Biochemist: The target is glutamate 5-kinase from Gammaproteobacteria.

Target sequence: MGLRDDLQADLADAFNTDLSDAVTAFTGTRTVASDTDDGIDDWMLPPDAVTDSTLTYSGRGVFDKKFYEDKESATIQITDVLLTCLQNEITEAPYFDDKINGYRVITVTPDPANTSYDIQLRQV

Starting minibinder: RAYLESRQRIAGLYFRVIRMLIDEYAATGDREPLEKARFVARRLKEKFPDDPNMRIYAAYVEPRIN

The two are predicted to dock like this:
Amino acid sequence: MGLRDDLQADLADAFNTDLSDAVTAFTGTRTVASDTDDGIDDWMLPPDAVTDSTLTYSGRGVFDKKFYEDKESATIQITDVLLTCLQNEITEAPYFDDKINGYRVITVTPDPANTSYDIQLRQV
Amino acid sequence: RAYLESRQRIAGLYFRVIRMLIDEYAATGDREPLEKARFVARRLKEKFPDDPNMRIYAAYVEPRIN
């Protein structure tokens, strides 16, 4: 029984109880280049036609639309949104350039104990 | 250490949620967000009494929920 597991349980309990009104579900997507084999449909076209695939994941978290208002810099816009979520409730680790609820992911920062993500989101 | 710093980030999330609820009250005039902000503020004090940010609690949070 580790301190990390205790922290994850505490944060999940907070999401279920104390903070529940601020917690919302989200869906994330990532476009990945893939070699899609569809040669049975059109053998007359080059077989190297590339199609993208979509990785989809979900979770829940707290969206803070005002976190960055006083933090503008070369890497931060004041309209950026901070999303805080649990690592064990999200089905894929988020990454740069993913889309979450229509926002573009700019940075992903885990907490020091590796229980949550703080995700910098930017309007597309 | 990593545990304590991560615990402080949880307390920070409580502060941010309280602000969000206060903002909702200011925008709508509905008392439900205010009552929820009071609840979260009480839980913050109960769970994180020694958090470094608690010293801004009286200056920032109390006037806005009372």

Structural biologist: The structures and binding effects here are computed predictions, so experiments might show something different.

Biochemist: Is there any binding benefit from N66Q in the binder?

Structural biologist: No benefit and no harm are predicted. This residue ends the chain in a loop, where neither amide side chain makes lasting contact with the target. The starting design remains our reference.

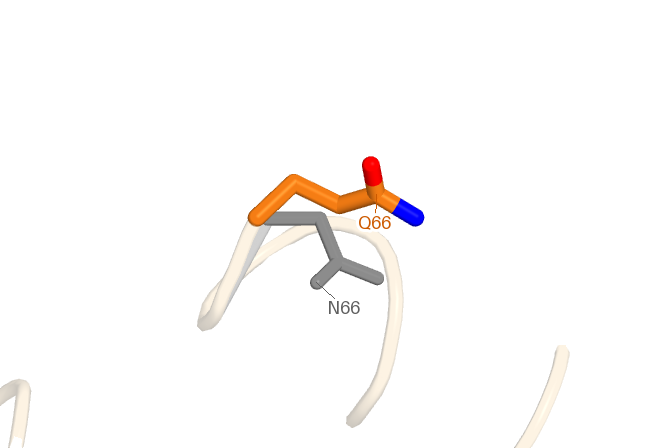
N66Q, with the old side chain gray and the new one orange; target residues, blue in close-ups, are too distant to appear here. The close-ups each come from a single predicted structure, whose polar contacts are dashed; the description keeps to bonds found in a majority of the models.

Biochemist: How would you classify F39L: enhancing, neutral or detrimental?

Structural biologist: Neutral for predicted affinity, so F39 stays. Its ring, on the binder's second helix, rests against target D18. The smaller leucine gives up that contact, which suggests it contributes little.

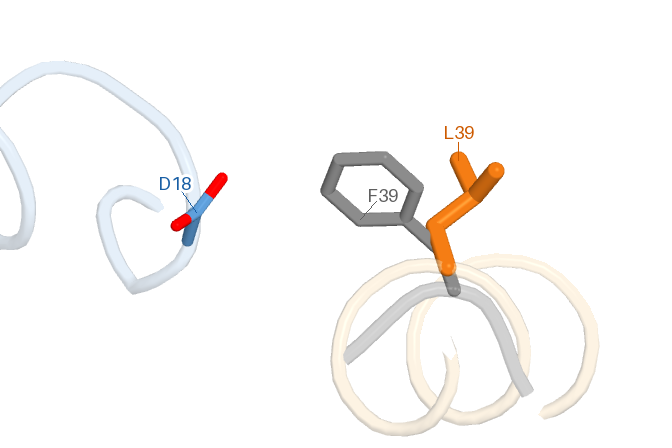
F39L beside target D18.

Biochemist: Does L21F make it bind the target better?

Structural biologist: Yes, predicted binding goes up. L21, on the binder's first helix, has no stable contact with the target, whereas phenylalanine reaches target D21 and A22. The larger ring probably covers enough extra surface to outweigh a lost salt bridge between binder K36 and target D21. This candidate becomes the reference.

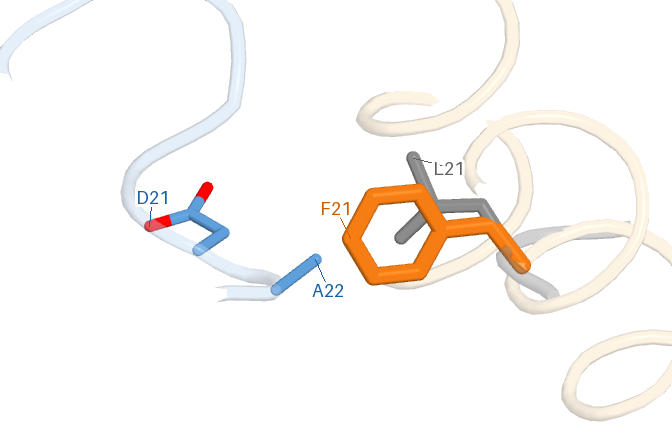
L21F with target D21 and A22.

Biochemist: Might the F39Y candidate bind more poorly?

Structural biologist: No, binding is expected to be similar. Tyrosine keeps the ring against target D18 and adds a hydrogen bond to it. That bond may do little more than replace bonds to water. The change is not kept.

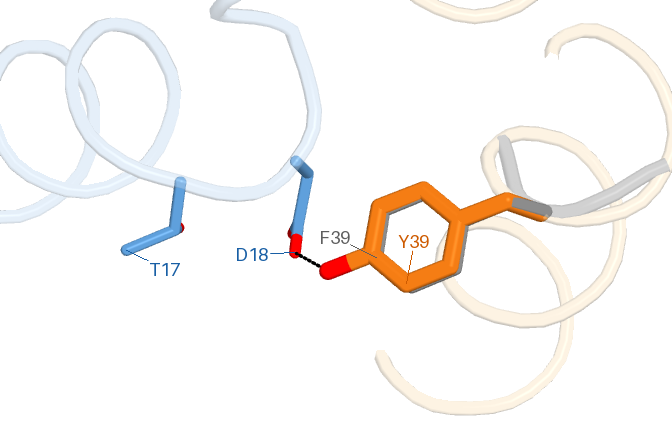
F39Y near target T17 and D18.

Biochemist: Does E32S bring any benefit?

Structural biologist: The prediction shows neither gain nor loss. On the second helix, neither glutamate nor the short, uncharged serine engages the target at this position. The reference keeps E32.

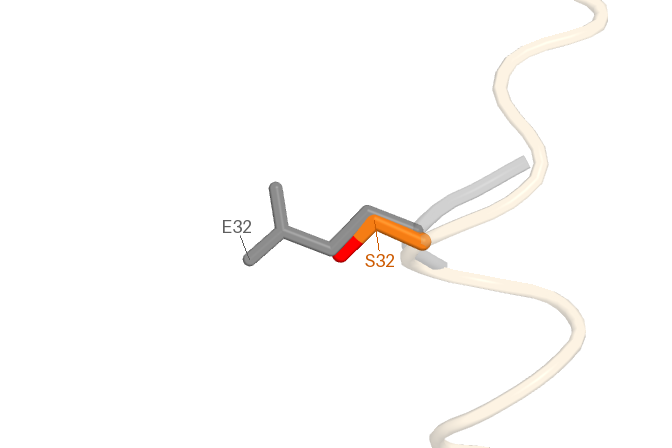
E32S, with no target residue near enough to draw.

Biochemist: Is L13Y enhancing, neutral or detrimental?

Structural biologist: Detrimental to predicted binding, so L13 stays. This first-helix leucine nestles among target F15, L19, V62 and T84, a largely nonpolar patch. Tyrosine keeps T84 but trades the rest for contact with target L11 and a hydrogen bond to target S116. Binder S6 also stops packing against target D111, and binder R7 and R16 lose their salt bridges to target D10 and D64. The long ring seems to fit poorly and unsettle its neighbors.

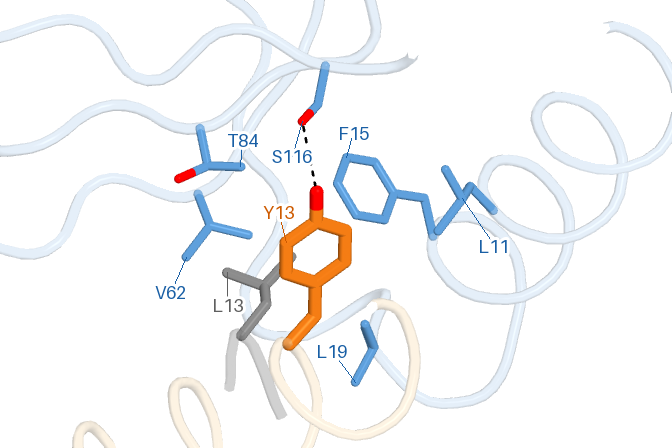
L13Y among target L11, F15, L19, V62, T84 and S116.

Biochemist: Does R16K improve binding?

Structural biologist: No, it is predicted to bind worse. From the first helix, R16 forms a salt bridge with target D64, lies against target F67 and hydrogen-bonds to target T84. Lysine has the same charge but lacks the broad guanidinium group, and holds only the F67 contact. Those losses accompany the drop without proving that they cause it. The reference keeps arginine.

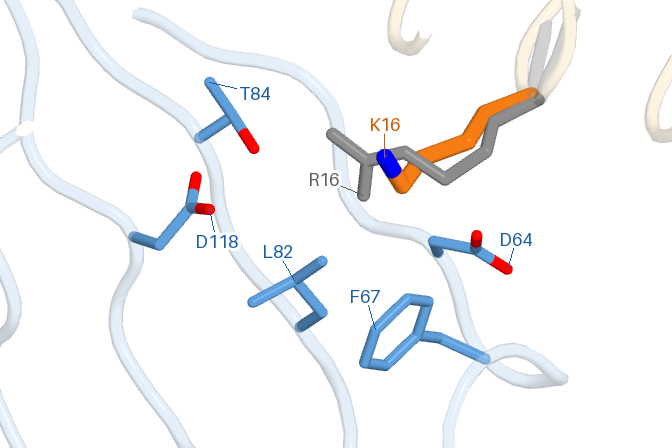
R16K with target D64, F67 and T84.

Biochemist: Would you expect poorer binding from Y14Q?

Structural biologist: Yes, far poorer binding is expected. Y14, on the first helix, lies across target A14, D18 and L19 and hydrogen-bonds to D18. Glutamine retains only L19, probably because it cannot match the ring's surface and reach. Binder R9 shifts from target P112 to a hydrogen bond with the backbone of target P110, and binder R7 loses its bridge to target D10. Y14 stays.

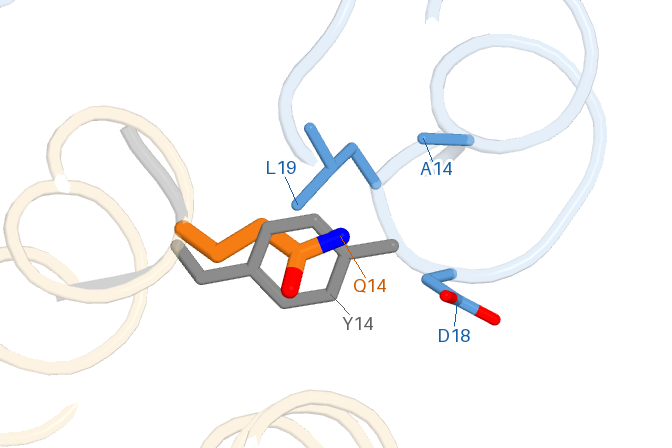
Y14Q against target A14, D18 and L19.

Biochemist: Is anything gained with L13F?

Structural biologist: No, it is a predicted liability. Phenylalanine keeps target F15 and T84 and adds L11, but leaves L19 and V62. Binder R9, I10 and M20 gain contacts with target D111, D10 and F63, respectively, while binder A2 loses target P112 and binder Y3 loses target L3 and L7. Since tyrosine also fares worse, ring bulk is a likelier problem than the hydroxyl. Leucine stays.

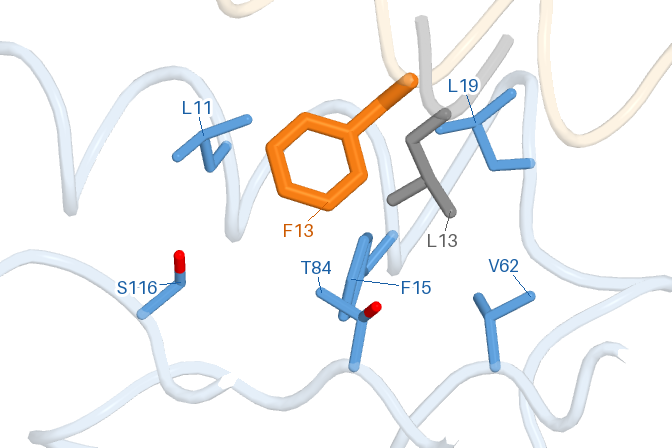
L13F among target L11, F15, L19, V62 and T84.

Biochemist: How would you class the effect of A2R on affinity?

Structural biologist: Neutral, as modelled. Near the start of the first helix, alanine and arginine both touch target P112, and the added length and charge find no new partner. The reference is unchanged.

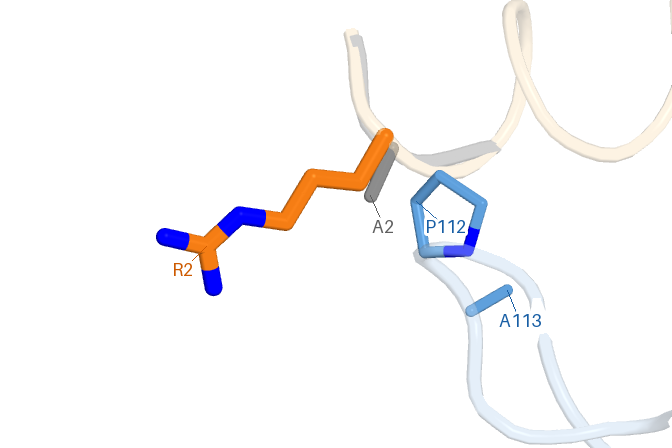
A2R beside target P112 and A113.

Biochemist: Does the R31E candidate bind better?

Structural biologist: No, computed binding stays about the same. Neither side chain at this second-helix position has a persistent partner on the target, which may be why reversing the charge is tolerated. R31 stays.

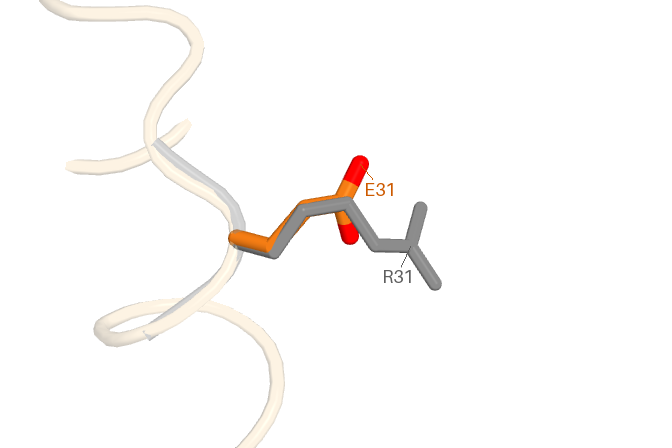
R31E, with no target residue in drawing range.

Biochemist: Might I18T weaken binding?

Structural biologist: No, it is predicted to bind far better. Threonine is smaller and more polar than isoleucine, but neither makes steady contact with the target from this first-helix position. Elsewhere, binder R7 loses its bridge to target D10, and binder L13 loses touch with target F15. The contacts don't explain the gain. The reference now carries I18T+L21F.

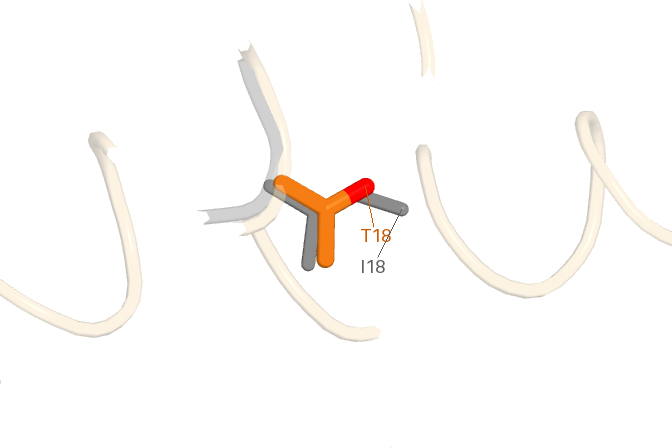
I18T, with no target residue close enough to show.

Biochemist: Any binding benefit from Y3E?

Structural biologist: None, it is a large predicted liability. Early in the first helix, Y3 covers target L3 and L7, while glutamate touches only L3. Putting a charge beside those leucines in place of a ring probably spoils a hydrophobic contact. Binder R7 picks up target L7 and a salt bridge to target D10, but that doesn't make up for it. Y3 stays.

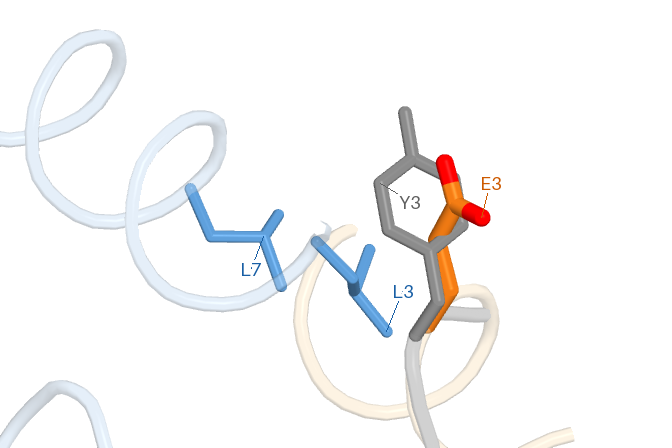
Y3E with target L3 and L7.

Biochemist: Would you call R1S enhancing, neutral or detrimental?

Structural biologist: Enhancing, by prediction. Neither residue holds on to the target from the binder's N-terminal loop, and binder R9 loses a salt bridge to target D118, so the contacts offer no clear reason. The change is carried forward, making the reference R1S+I18T+L21F.

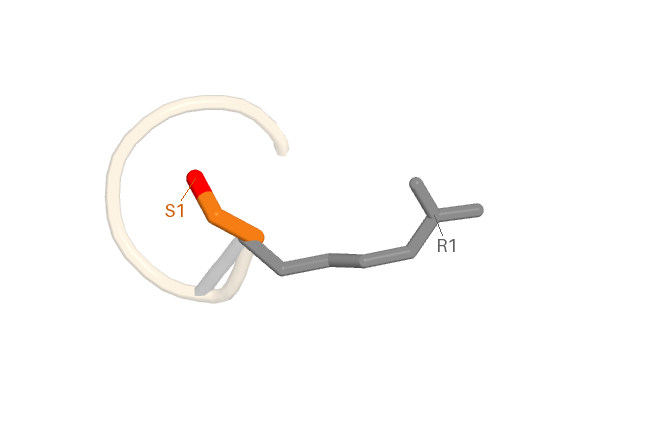
R1S, with no target residue near enough to appear.

Biochemist: Does D23R strengthen binding?

Structural biologist: No, predicted binding is about the same. D23, on the first helix, only grazes target K66. Arginine lies against K66 and forms a salt bridge with target E69. The cost of pulling those charges from water, or the nearby positive lysine, may cancel the attraction. D23 stays.

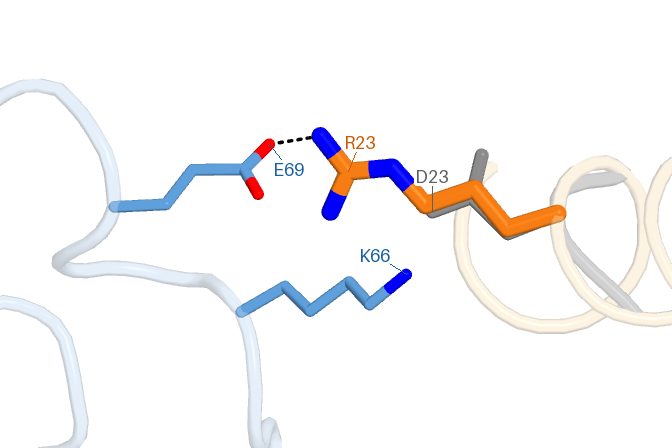
D23R near target K66 and E69.

Biochemist: Should I10V be expected to bind more poorly?

Structural biologist: No, similar binding is expected. Valine is one carbon smaller but still meets target L11 from the first helix, so either branched side chain appears sufficient. The reference keeps isoleucine.

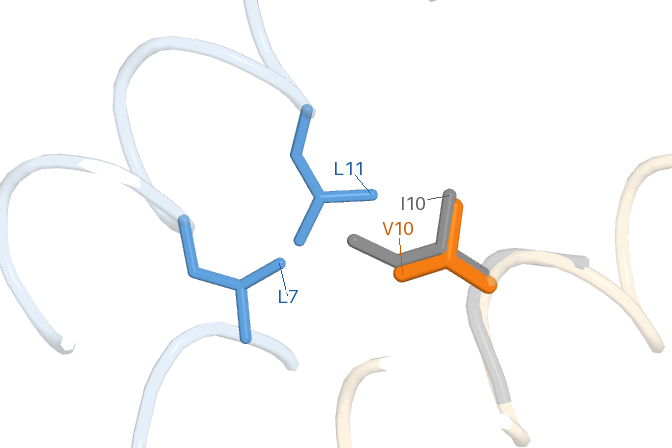
I10V beside target L7 and L11.

Biochemist: Does Y14L offer any advantage?

Structural biologist: None, predicted binding is far worse. Like glutamine, leucine keeps target L19 but loses A14 and D18, including the hydrogen bond. Binder R9 leaves target P112 for target D118 and the backbone of T109 and P110. Binder R16 loses its bond to target T84, and binder R19 its bridge to target D64. With polar and nonpolar replacements both faring badly, I infer that the site favors tyrosine's ring and hydroxyl, though their shares aren't separated. Y14 stays.

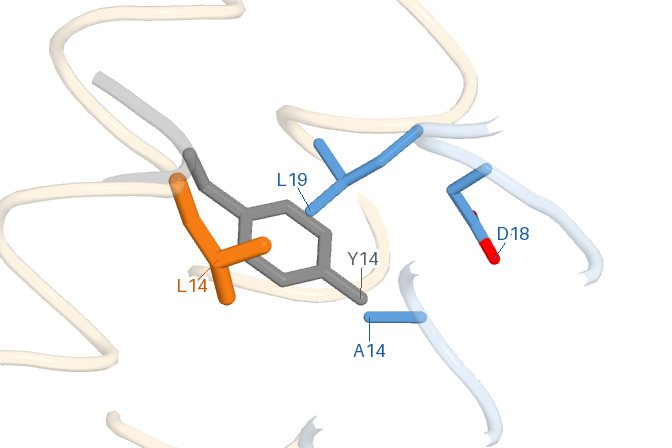
Y14L against target A14, D18 and L19.

Biochemist: Where does R16G fall: enhancing, neutral or detrimental?

Structural biologist: Neutral in the prediction. Glycine gives up arginine's contacts with target F67 and T84 and merely brushes D64. Meanwhile, binder R9 and K36 gain salt bridges to target D118 and D21, and binder M20 reaches target F63, although R9 loses target P112. Those gains, absent with lysine, may compensate, so arginine's contacts appear dispensable. The reference still keeps R16.

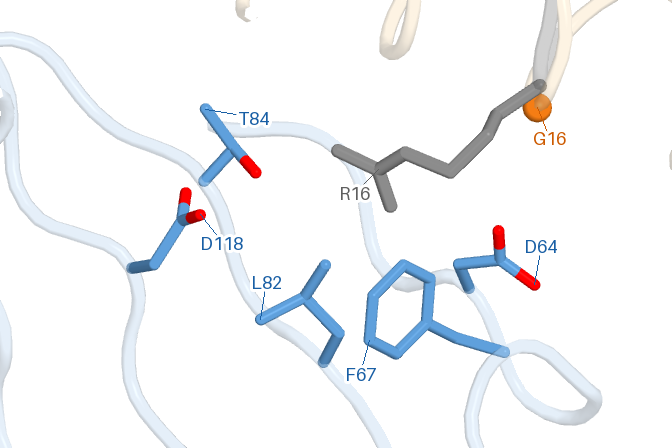
R16G with target D64, F67 and T84.

Biochemist: Is binding any better with D23K?

Structural biologist: No, modelled binding holds about level. Where aspartate skims target K66, lysine rests against it and bridges to target E69, just as arginine does. Binder R16 also gains contact with target L82. Again the new charge pair seems to bring no net advantage, and the change is not kept.

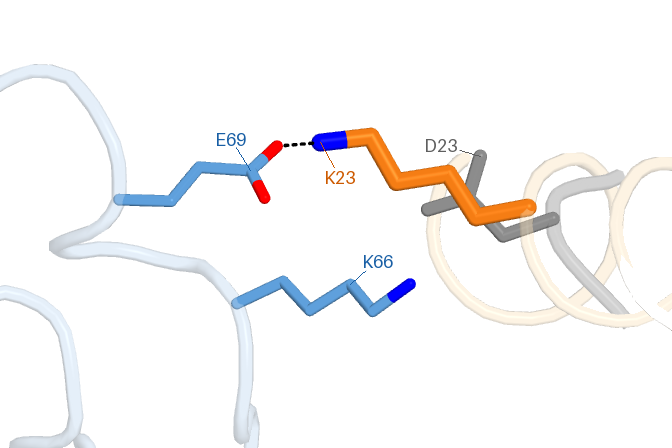
D23K near target K66 and E69.

Biochemist: Which candidate is best overall?

Structural biologist: The one carrying R1S+I18T+L21F. It is predicted to bind far better than the start, and its interface is modelled with confidence.

Its sequence: SAYLESRQRIAGLYFRVTRMFIDEYAATGDREPLEKARFVARRLKEKFPDDPNMRIYAAYVEPRIN

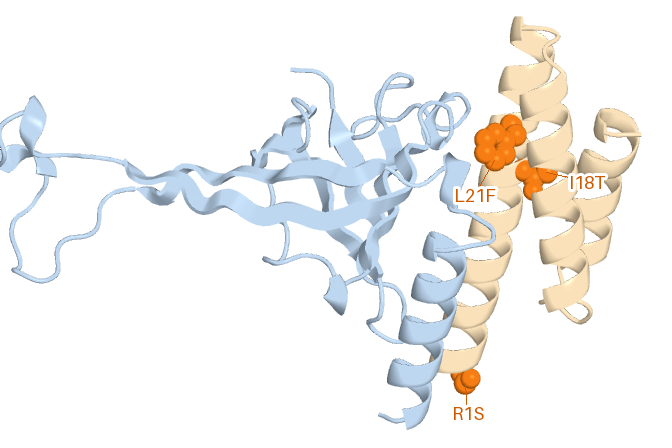
The whole final complex, with the target pale blue, the binder pale orange and the side chains of R1S+I18T+L21F as orange spheres.

Biochemist: What does this target want from a binder?

Structural biologist: The predictions favor a first helix that lays well-fitted side chains along the target's nonpolar surface. Binder Y3 covers target L3 and L7, binder L13 fits against target L19, V62 and T84, and binder Y14 spans target A14, D18 and L19 while hydrogen-bonding to D18. Phenylalanine at binder position 21 extends that face to target D21 and A22, and position 10 accepts isoleucine or valine. Binder T18 and S1 are favored too, for reasons the contacts don't reveal.

Polar contacts surround this core in the model: binder S6 with target D111 and A113, binder R16 and R19 with target D64, and binder R43 and K47 with target D18. Of these, only position 16 is varied, and it tolerates glycine but does worse with lysine.

The predictions argue against aromatic rings at binder position 13, glutamate at 3, and glutamine or leucine at 14. They give no clear reward for an added salt bridge at 23 or hydrogen bond at 39, so they favor preserving the fit of Y3, L13 and Y14 ahead of adding polar contacts around them.